The target is a luciferase-like monooxygenase from Nonomuraea.

Target sequence: MTERVKVGVVLPRPSDDPGEWLSDAVAFEAAGADALWVEHGAAPSLDPLTLTAALAALTYRSLLVVAVPEPSQPPVLATVERLSRGRLTLITGTTDVAGVGRWVSAAVPPGRAAWRETLRLAAERGDHGVLVPADPRLLDLLRNPDDPGGRHDLQLAQG

Starting minibinder: MSSRSPWVELLYLAMRRLRESARDADADNDHGRHDDDGDDDAEEDAEEALELLSELIDQLLSQ

Modelled complex:
Amino acid sequence: MTERVKVGVVLPRPSDDPGEWLSDAVAFEAAGADALWVEHGAAPSLDPLTLTAALAALTYRSLLVVAVPEPSQPPVLATVERLSRGRLTLITGTTDVAGVGRWVSAAVPPGRAAWRETLRLAAERGDHGVLVPADPRLLDLLRNPDDPGGRHDLQLAQG
Amino acid sequence: MSSRSPWVELLYLAMRRLRESARDADADNDHGRHDDDGDDDAEEDAEEALELLSELIDQLLSQ
């Protein structure tokens, strides 16, 4: 009721263009994403900690949540932890481990009204945050929060 | 060797982006270095991150 629901963005596997992947992640942080979620699921080709190291070096506010199948090499983990400066959270298996809070997946909303409803319902349920797949529509919603408190000058009619 | 590890390429790219980002923050910092000491430790933080990335690359390549 009094707490703002956090927004986590689930990053896709890097494509053939790792620069674009990095740029997208940085853009989500700049747009206000509270967490970047790095999953190991269907991406066995790259180690999630290595992906997270690149993110940690280029971000400075978002939580970095990475799912790892098992605790791997301590020196690599230690290096990523130092790069992340206290933003790193490792999860193994399903989420909601101590220290992560309750994060509930939500689909990319089709528009601003649906996005607000998603956040409102999450707040009513007491969720700590919502997880949304990275998507240009989400990025646009985050960049234009539409401050209903009077920022309708961004309604730009169009154009 | 089939392909150089894509993660090495990613980490090198991250280092390049980090240097560029630090230079942009530093663009207004061409003054005396004395006192600005930076509460913006952005330059120092970037150097530390570059060293850590370099170390990580070395560790991963030796595996």

All structures and outcomes here are computed predictions, untested by experiment.

Problem: The incumbent, or best design so far, is initially the starting binder. In its second helix, E48 forms a salt bridge with target R85, L53 packs against target A57 and L83, and L60 grazes target T50 and V76. Is E48R/L53F/L60I predicted to be tolerated without loss of affinity?

Solution: No, predicted affinity falls sharply, and the variant has no reliable docked position. Arginine probably repels target R85, and phenylalanine may crowd its site, but the effects cannot be separated.

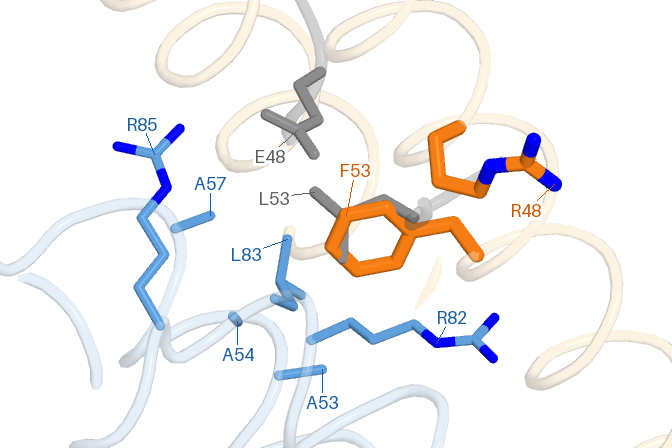
L53F and E48R near target A57, L83 and R85, with old side chains gray, new ones orange and target residues blue. In every panel, a dashed line is a polar contact in that particular model; the text follows the consensus of the predictions, so the two can differ.

Problem: Binder L10, in the first helix, rests on target L22, L51 and A54, while binder A49, in the second, hardly reaches target L83. Is L10I/A49T expected to let the binder engage the target more strongly?

Solution: Yes, more strongly in the model, and this variant becomes the incumbent. I10 keeps leucine's partners and adds target P18 and W21, T49 meets target A57, and binder A14 gains target L58. Fuller nonpolar packing plausibly helps, though neither substitution can take sole credit.

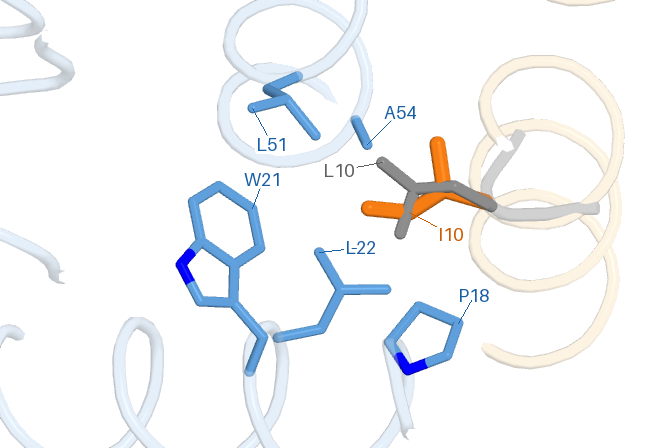
L10I among target P18, W21, L22, L51 and A54.

Problem: Binder T49 lies against target A57, and binder L56 against target V76 and V80. If the incumbent acquires T49Y/L56M, which way does predicted binding move?

Solution: Steeply downward, most likely. Y49 adds target L83 and R85, and M56 adds target T50, A53 and T79. However, binder L13 trades target L22 for P18, and binder Q59 loses target V76 and its hydrogen bond to T79. The larger side chains may shift the helices, so touching more residues need not mean fitting better.

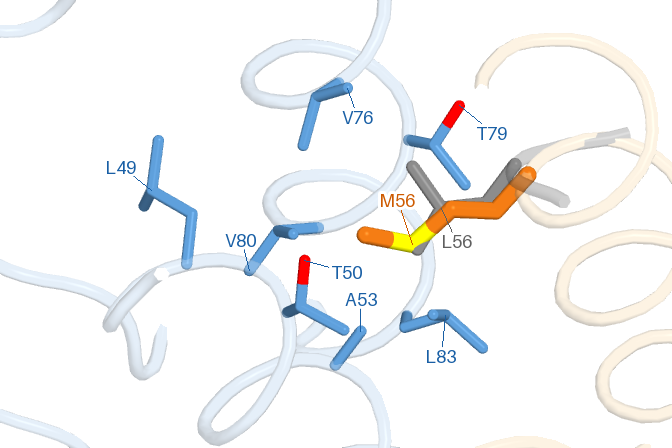
L56M beside target T50, A53, V76, T79 and V80.

Problem: Binder L11 covers target T50 and A54, and binder L52 sits against target T79, R82 and L83. Assuming L11H/L52Q were built, would it be expected to outbind the incumbent?

Solution: Probably not; it is predicted to fall far short, with no dependable binding arrangement. Each helix exchanges a leucine for a polar residue, which likely sacrifices hydrophobic packing and is costly to shield from water.

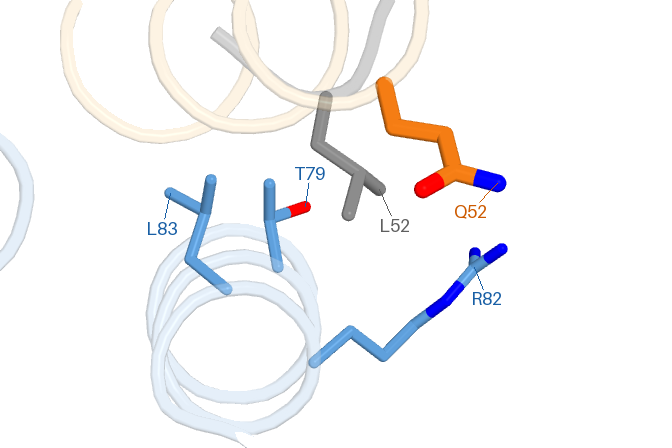
L52Q, overlaid on the incumbent's pose, near target T79, R82 and L83.

Problem: Binder L11 contacts target T50 and A54, binder A14 fits against target A54 and L58, and binder E48 pairs with target R85. Does modelled affinity survive L11I/A14Q/E48H?

Solution: No, much of it is lost, and the model cannot place the binder with confidence. Glutamine may be too large for alanine's niche, histidine gives up the negative charge facing target R85, and isoleucine branches closer to the backbone than leucine. Any of these could contribute.

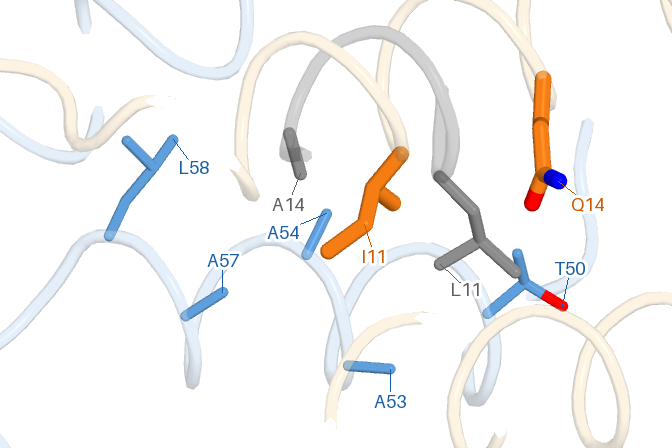
L11I and A14Q facing target T50, A54 and L58.

Problem: Binder L52 packs against target T79, R82 and L83, and binder L56, a turn further along, against target V76 and V80. Will L52F/L56V strengthen predicted engagement?

Solution: No, it is predicted to be far weaker, and no convincing complex emerges. Both replacements are hydrophobic, so shape is a likely issue: phenylalanine is bulkier than leucine, while valine is shorter and less suited to a helix.

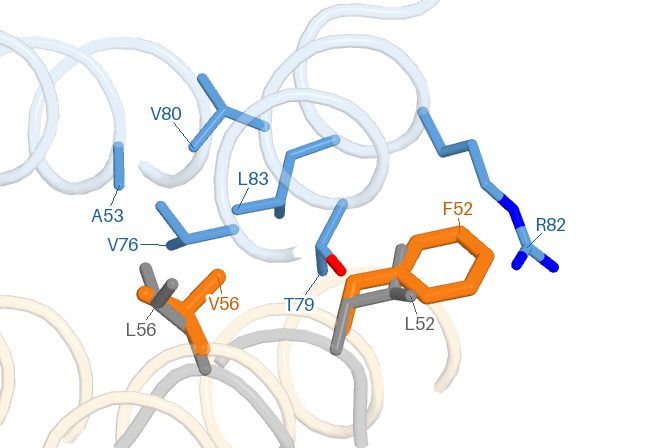
L52F and L56V beside target V76, T79, V80, R82 and L83.

Problem: Along the binder's first helix, W7 touches target T50, I10 touches target P18, W21, L22, L51 and A54, and L13 touches target L22. Where would W7A/I10V/L13I take computed binding?

Solution: Probably nowhere; it stays about flat, and the incumbent remains. A7 still reaches target T50, V10 loses only target W21, and I13 adds target P18 and G19. The tryptophan ring seems dispensable, although gains and losses could be cancelling.

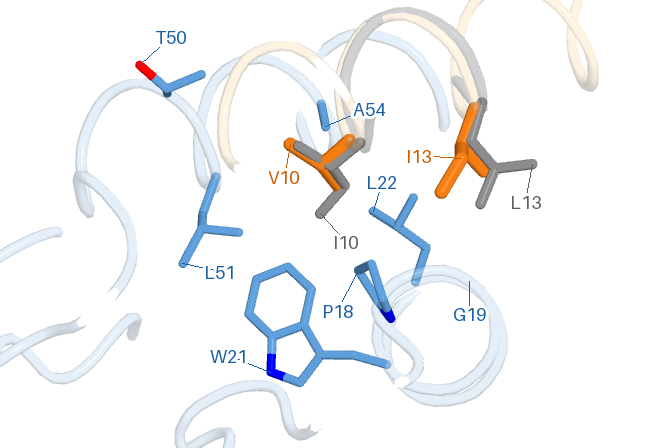
I10V and L13I near target P18, G19, W21, L22 and L51.

Problem: Binder L11 rests on target T50 and A54, and binder L60, late in the second helix, on target V76. Would an L11E/L60V variant be predicted to beat the incumbent?

Solution: Probably not; its predicted binding is much poorer and its position on the target uncertain. Glutamate brings a charge to an uncharged patch, and valine may fall short of target V76. Histidine, isoleucine and glutamate at binder position 11 all accompany heavy losses, suggesting a preference for leucine, though none is tested alone.

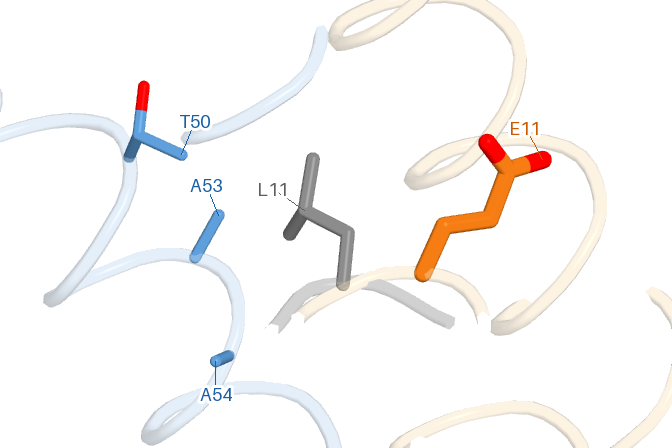
L11E, overlaid on the incumbent's pose, beside target T50, A53 and A54.

Problem: Binder I10 nestles among target P18, W21, L22, L51 and A54, and binder L13 meets target L22. Binder Q59 packs against target P75 and V76 and hydrogen-bonds to T79. Is I10V/L13H/Q59R tolerated without a drop in predicted affinity?

Solution: No, predicted affinity drops. V10 retains only target P18 and L51, H13 moves to target P18 and G19, and R59 keeps only target P75. Since I10V also appears in a neutral variant, suspicion falls on the other substitutions, through lost packing on target L22 or the lost hydrogen bond.

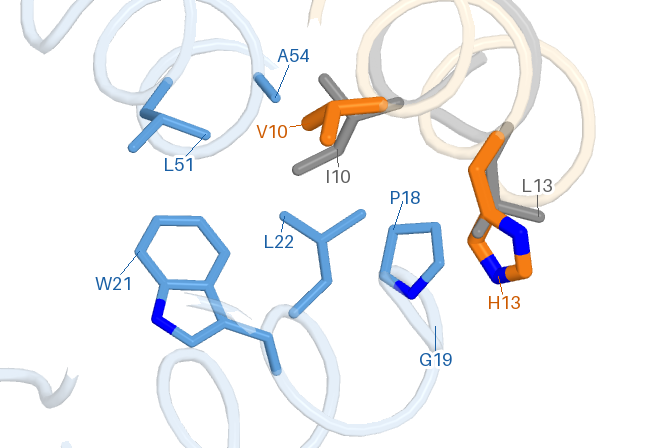
I10V and L13H near target P18, G19, L22 and L51.

Problem: Binder W7 leans on target T50, and binder T49 on target A57. Does the model expect W7L/T49K to grip the target more strongly?

Solution: Yes, more strongly, making this the new incumbent. L7 packs against target L46, T50 and L51. K49 packs against target A57 and L83 and hydrogen-bonds to the A57 backbone. Leucine seems to suit the nonpolar patch, while lysine offers a slender hydrocarbon stem with a polar tip. Together they apparently outweigh lost contacts with target A54, V76 and V80 elsewhere on the binder.

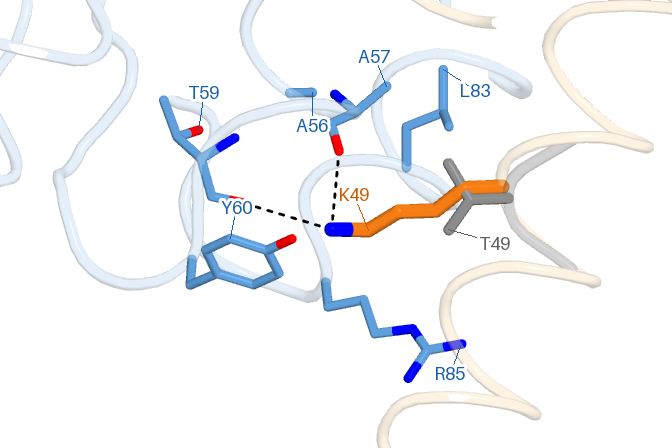
T49K beside target A57, Y60, L83 and R85.

Problem: Binder P6 touches target L46, binder L18 skims target A57, L58 and Y60, and binder D45 forms a salt bridge with target R85. Should the incumbent acquire P6A/L18T/D45I, in which direction would predicted binding go?

Solution: Upward, most likely, and all three substitutions are carried forward. A6 keeps target L46, T18 only brushes target A57 and L58, and I45 gives up the salt bridge, hardly touching target R85. These contacts do not explain the gain, though binder E48 now pairs with target R82 as well as R85.

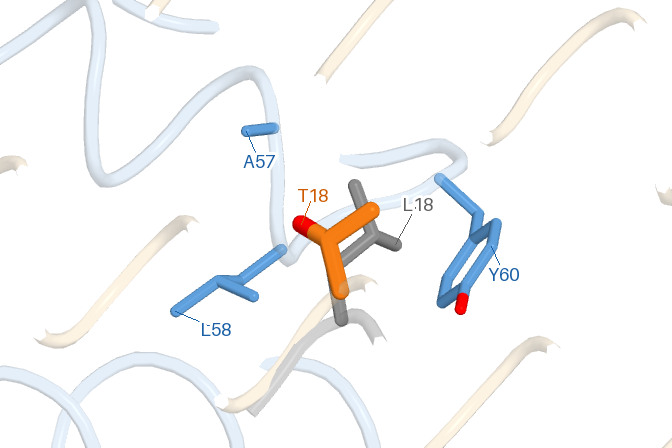
L18T near target A57, L58 and Y60.

Problem: Binder L7 packs against target L46, T50 and L51, binder I10 now against target P14, P18 and L22, and binder L60 just grazes target T50. Assuming L7T/I10Y/L60Q were made, would its predicted binding surpass the incumbent's?

Solution: Probably not; it would fall short. Y10 adds target W21, L46 and L51 and a hydrogen bond to the target S15 backbone, while Q60 remains marginal. But T7 keeps only target T50, and binder A6 loses target L46. Tyrosine's reach may not repay the packing lost at the start of the helix.

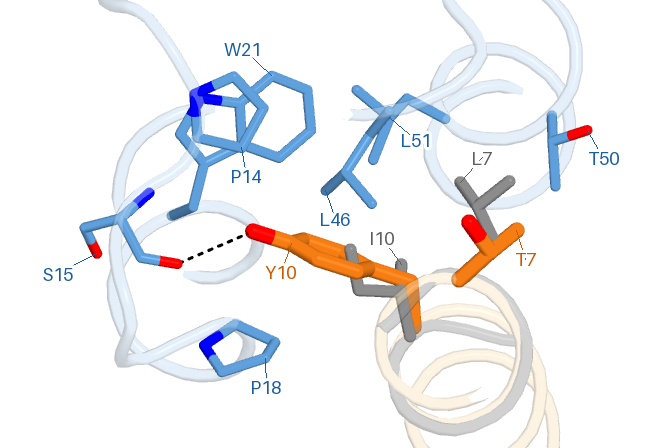
I10Y and L7T near target P14, S15, P18, L46, T50 and L51.

Problem: Binder E48 forms salt bridges with target R82 and R85, and binder K49 lies against target A57 and L83, hydrogen-bonding to the A57 backbone. Can the binder take E48D/K49W with its predicted affinity intact?

Solution: No, the computed affinity declines. D48 makes no lasting target contact, so the same charge on a shorter side chain seems insufficient. W49 keeps lysine's packing and adds target Y60, but loses the hydrogen bond, which may also cost something.

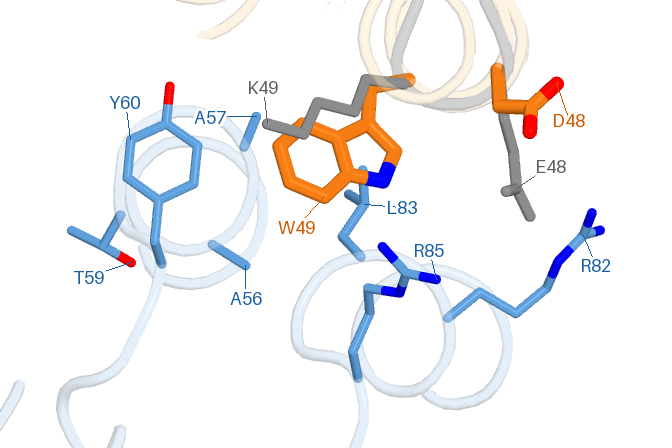
K49W and E48D near target A57, Y60, R82, L83 and R85.

Problem: Binder L7 sits on target L46, T50 and L51, while binder S21, further along the first helix, scarcely meets target Y60. Will L7F/S21P tighten the modelled interaction?

Solution: No, it is predicted to weaken greatly. F7 trades target L51 for D47, and P21 has no stable target contact. Binder A6, I10 and E48 lose target L46, P14 and R82 respectively, although binder Q59 hydrogen-bonds to target T79. Proline may disrupt the helix, and the ring may fit less well than leucine.

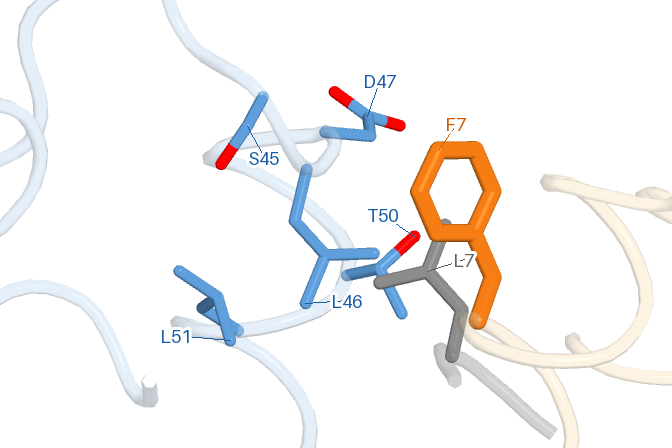
L7F beside target L46, D47, T50 and L51.

Problem: Binder A6 touches target L46, and its neighbor L7 touches target L46, T50 and L51. If the incumbent takes on A6N/L7Y, how does predicted binding respond?

Solution: It most likely moves downward. N6 lets go of target L46, Y7 exchanges target L51 for D47, and binder I10 loses target P14. Like tryptophan and phenylalanine at this position, tyrosine misses target L51, suggesting that rings settle poorly here. Polar asparagine may add to the loss.

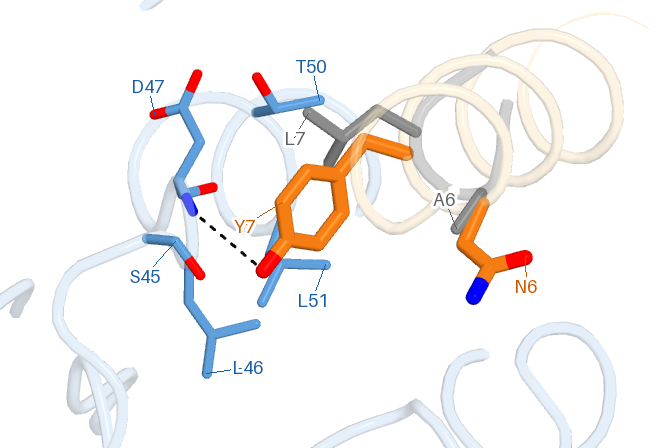
L7Y and A6N near target L46, D47, T50 and L51.

Problem: Binder K49 hydrogen-bonds to the target A57 backbone and packs against target A57 and L83, while binder L52 contacts target T79, R82 and L83. Would K49Y/L52F, once built, be expected to outperform the incumbent?

Solution: Probably not; the prediction is far poorer, with no trustworthy docking. Two rings a turn apart may crowd the surface around target L83. Every variant with an aromatic residue at either position loses ground, though always alongside another substitution.

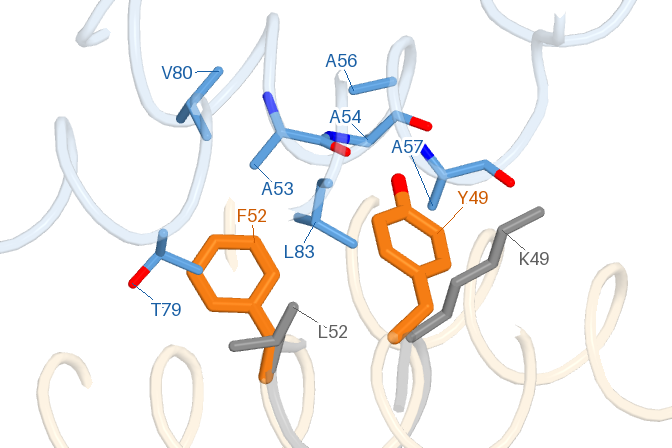
K49Y and L52F, overlaid on the incumbent's pose, near target A57, T79 and L83.

Problem: Binder E9 rests against target P18, and binder I10 against target P14, P18 and L22. Is E9K/I10L tolerated at no cost in predicted affinity?

Solution: Yes, predicted affinity is about unchanged, and the incumbent stays. K9 still touches target P18, suggesting that charge matters little there. L10 loses target P14 but gains target W21, L51 and A54, while binder A14 loses target L58. This site appears to accept either leucine or isoleucine.

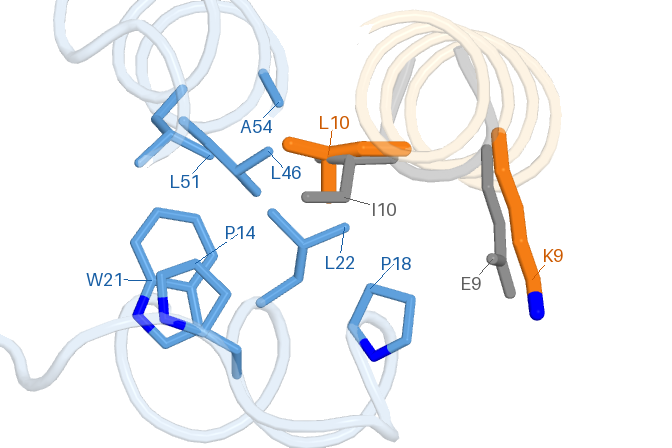
I10L and E9K near target P14, P18, W21, L22, L51 and A54.

The best design overall carries P6A/W7L/L10I/L18T/D45I/A49K relative to the start. It is predicted to bind far better, with a confidently modelled interface.

Final sequence: MSSRSALVEILYLAMRRTRESARDADADNDHGRHDDDGDDDAEEIAEEKLELLSELIDQLLSQ

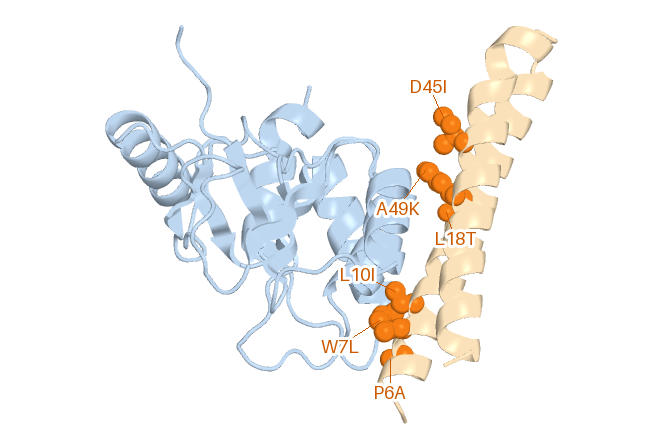
The final complex, with the target pale blue, the binder pale orange and side chains that differ from the start as orange spheres.

For this target, the predictions favor two helices presenting mostly aliphatic side chains, though grouped substitutions make each preference an inference. On the binder's first helix, they favor leucine at 7 against target L46, T50 and L51, isoleucine or leucine at 10 against target P18 and L22, and leucine at 11 over target T50. Alanine suits 6 and 14, and an aliphatic residue suits 13. Binder R17, never varied, hydrogen-bonds to target S23 and the G19 backbone.

On the second helix, they favor glutamate at 48 to reach target R82 and R85, lysine at 49 for the target A57 backbone, and leucines at 52, 53 and 56 across target A57, V76, T79 and L83. The salt bridge from binder position 45 appears expendable.

The predictions argue against aromatic rings at binder positions 7, 49, 52 and 53, polar replacements at 11, 13, 14 and 52, shortening or neutralizing E48 or reversing its charge, and proline within the first helix at 21.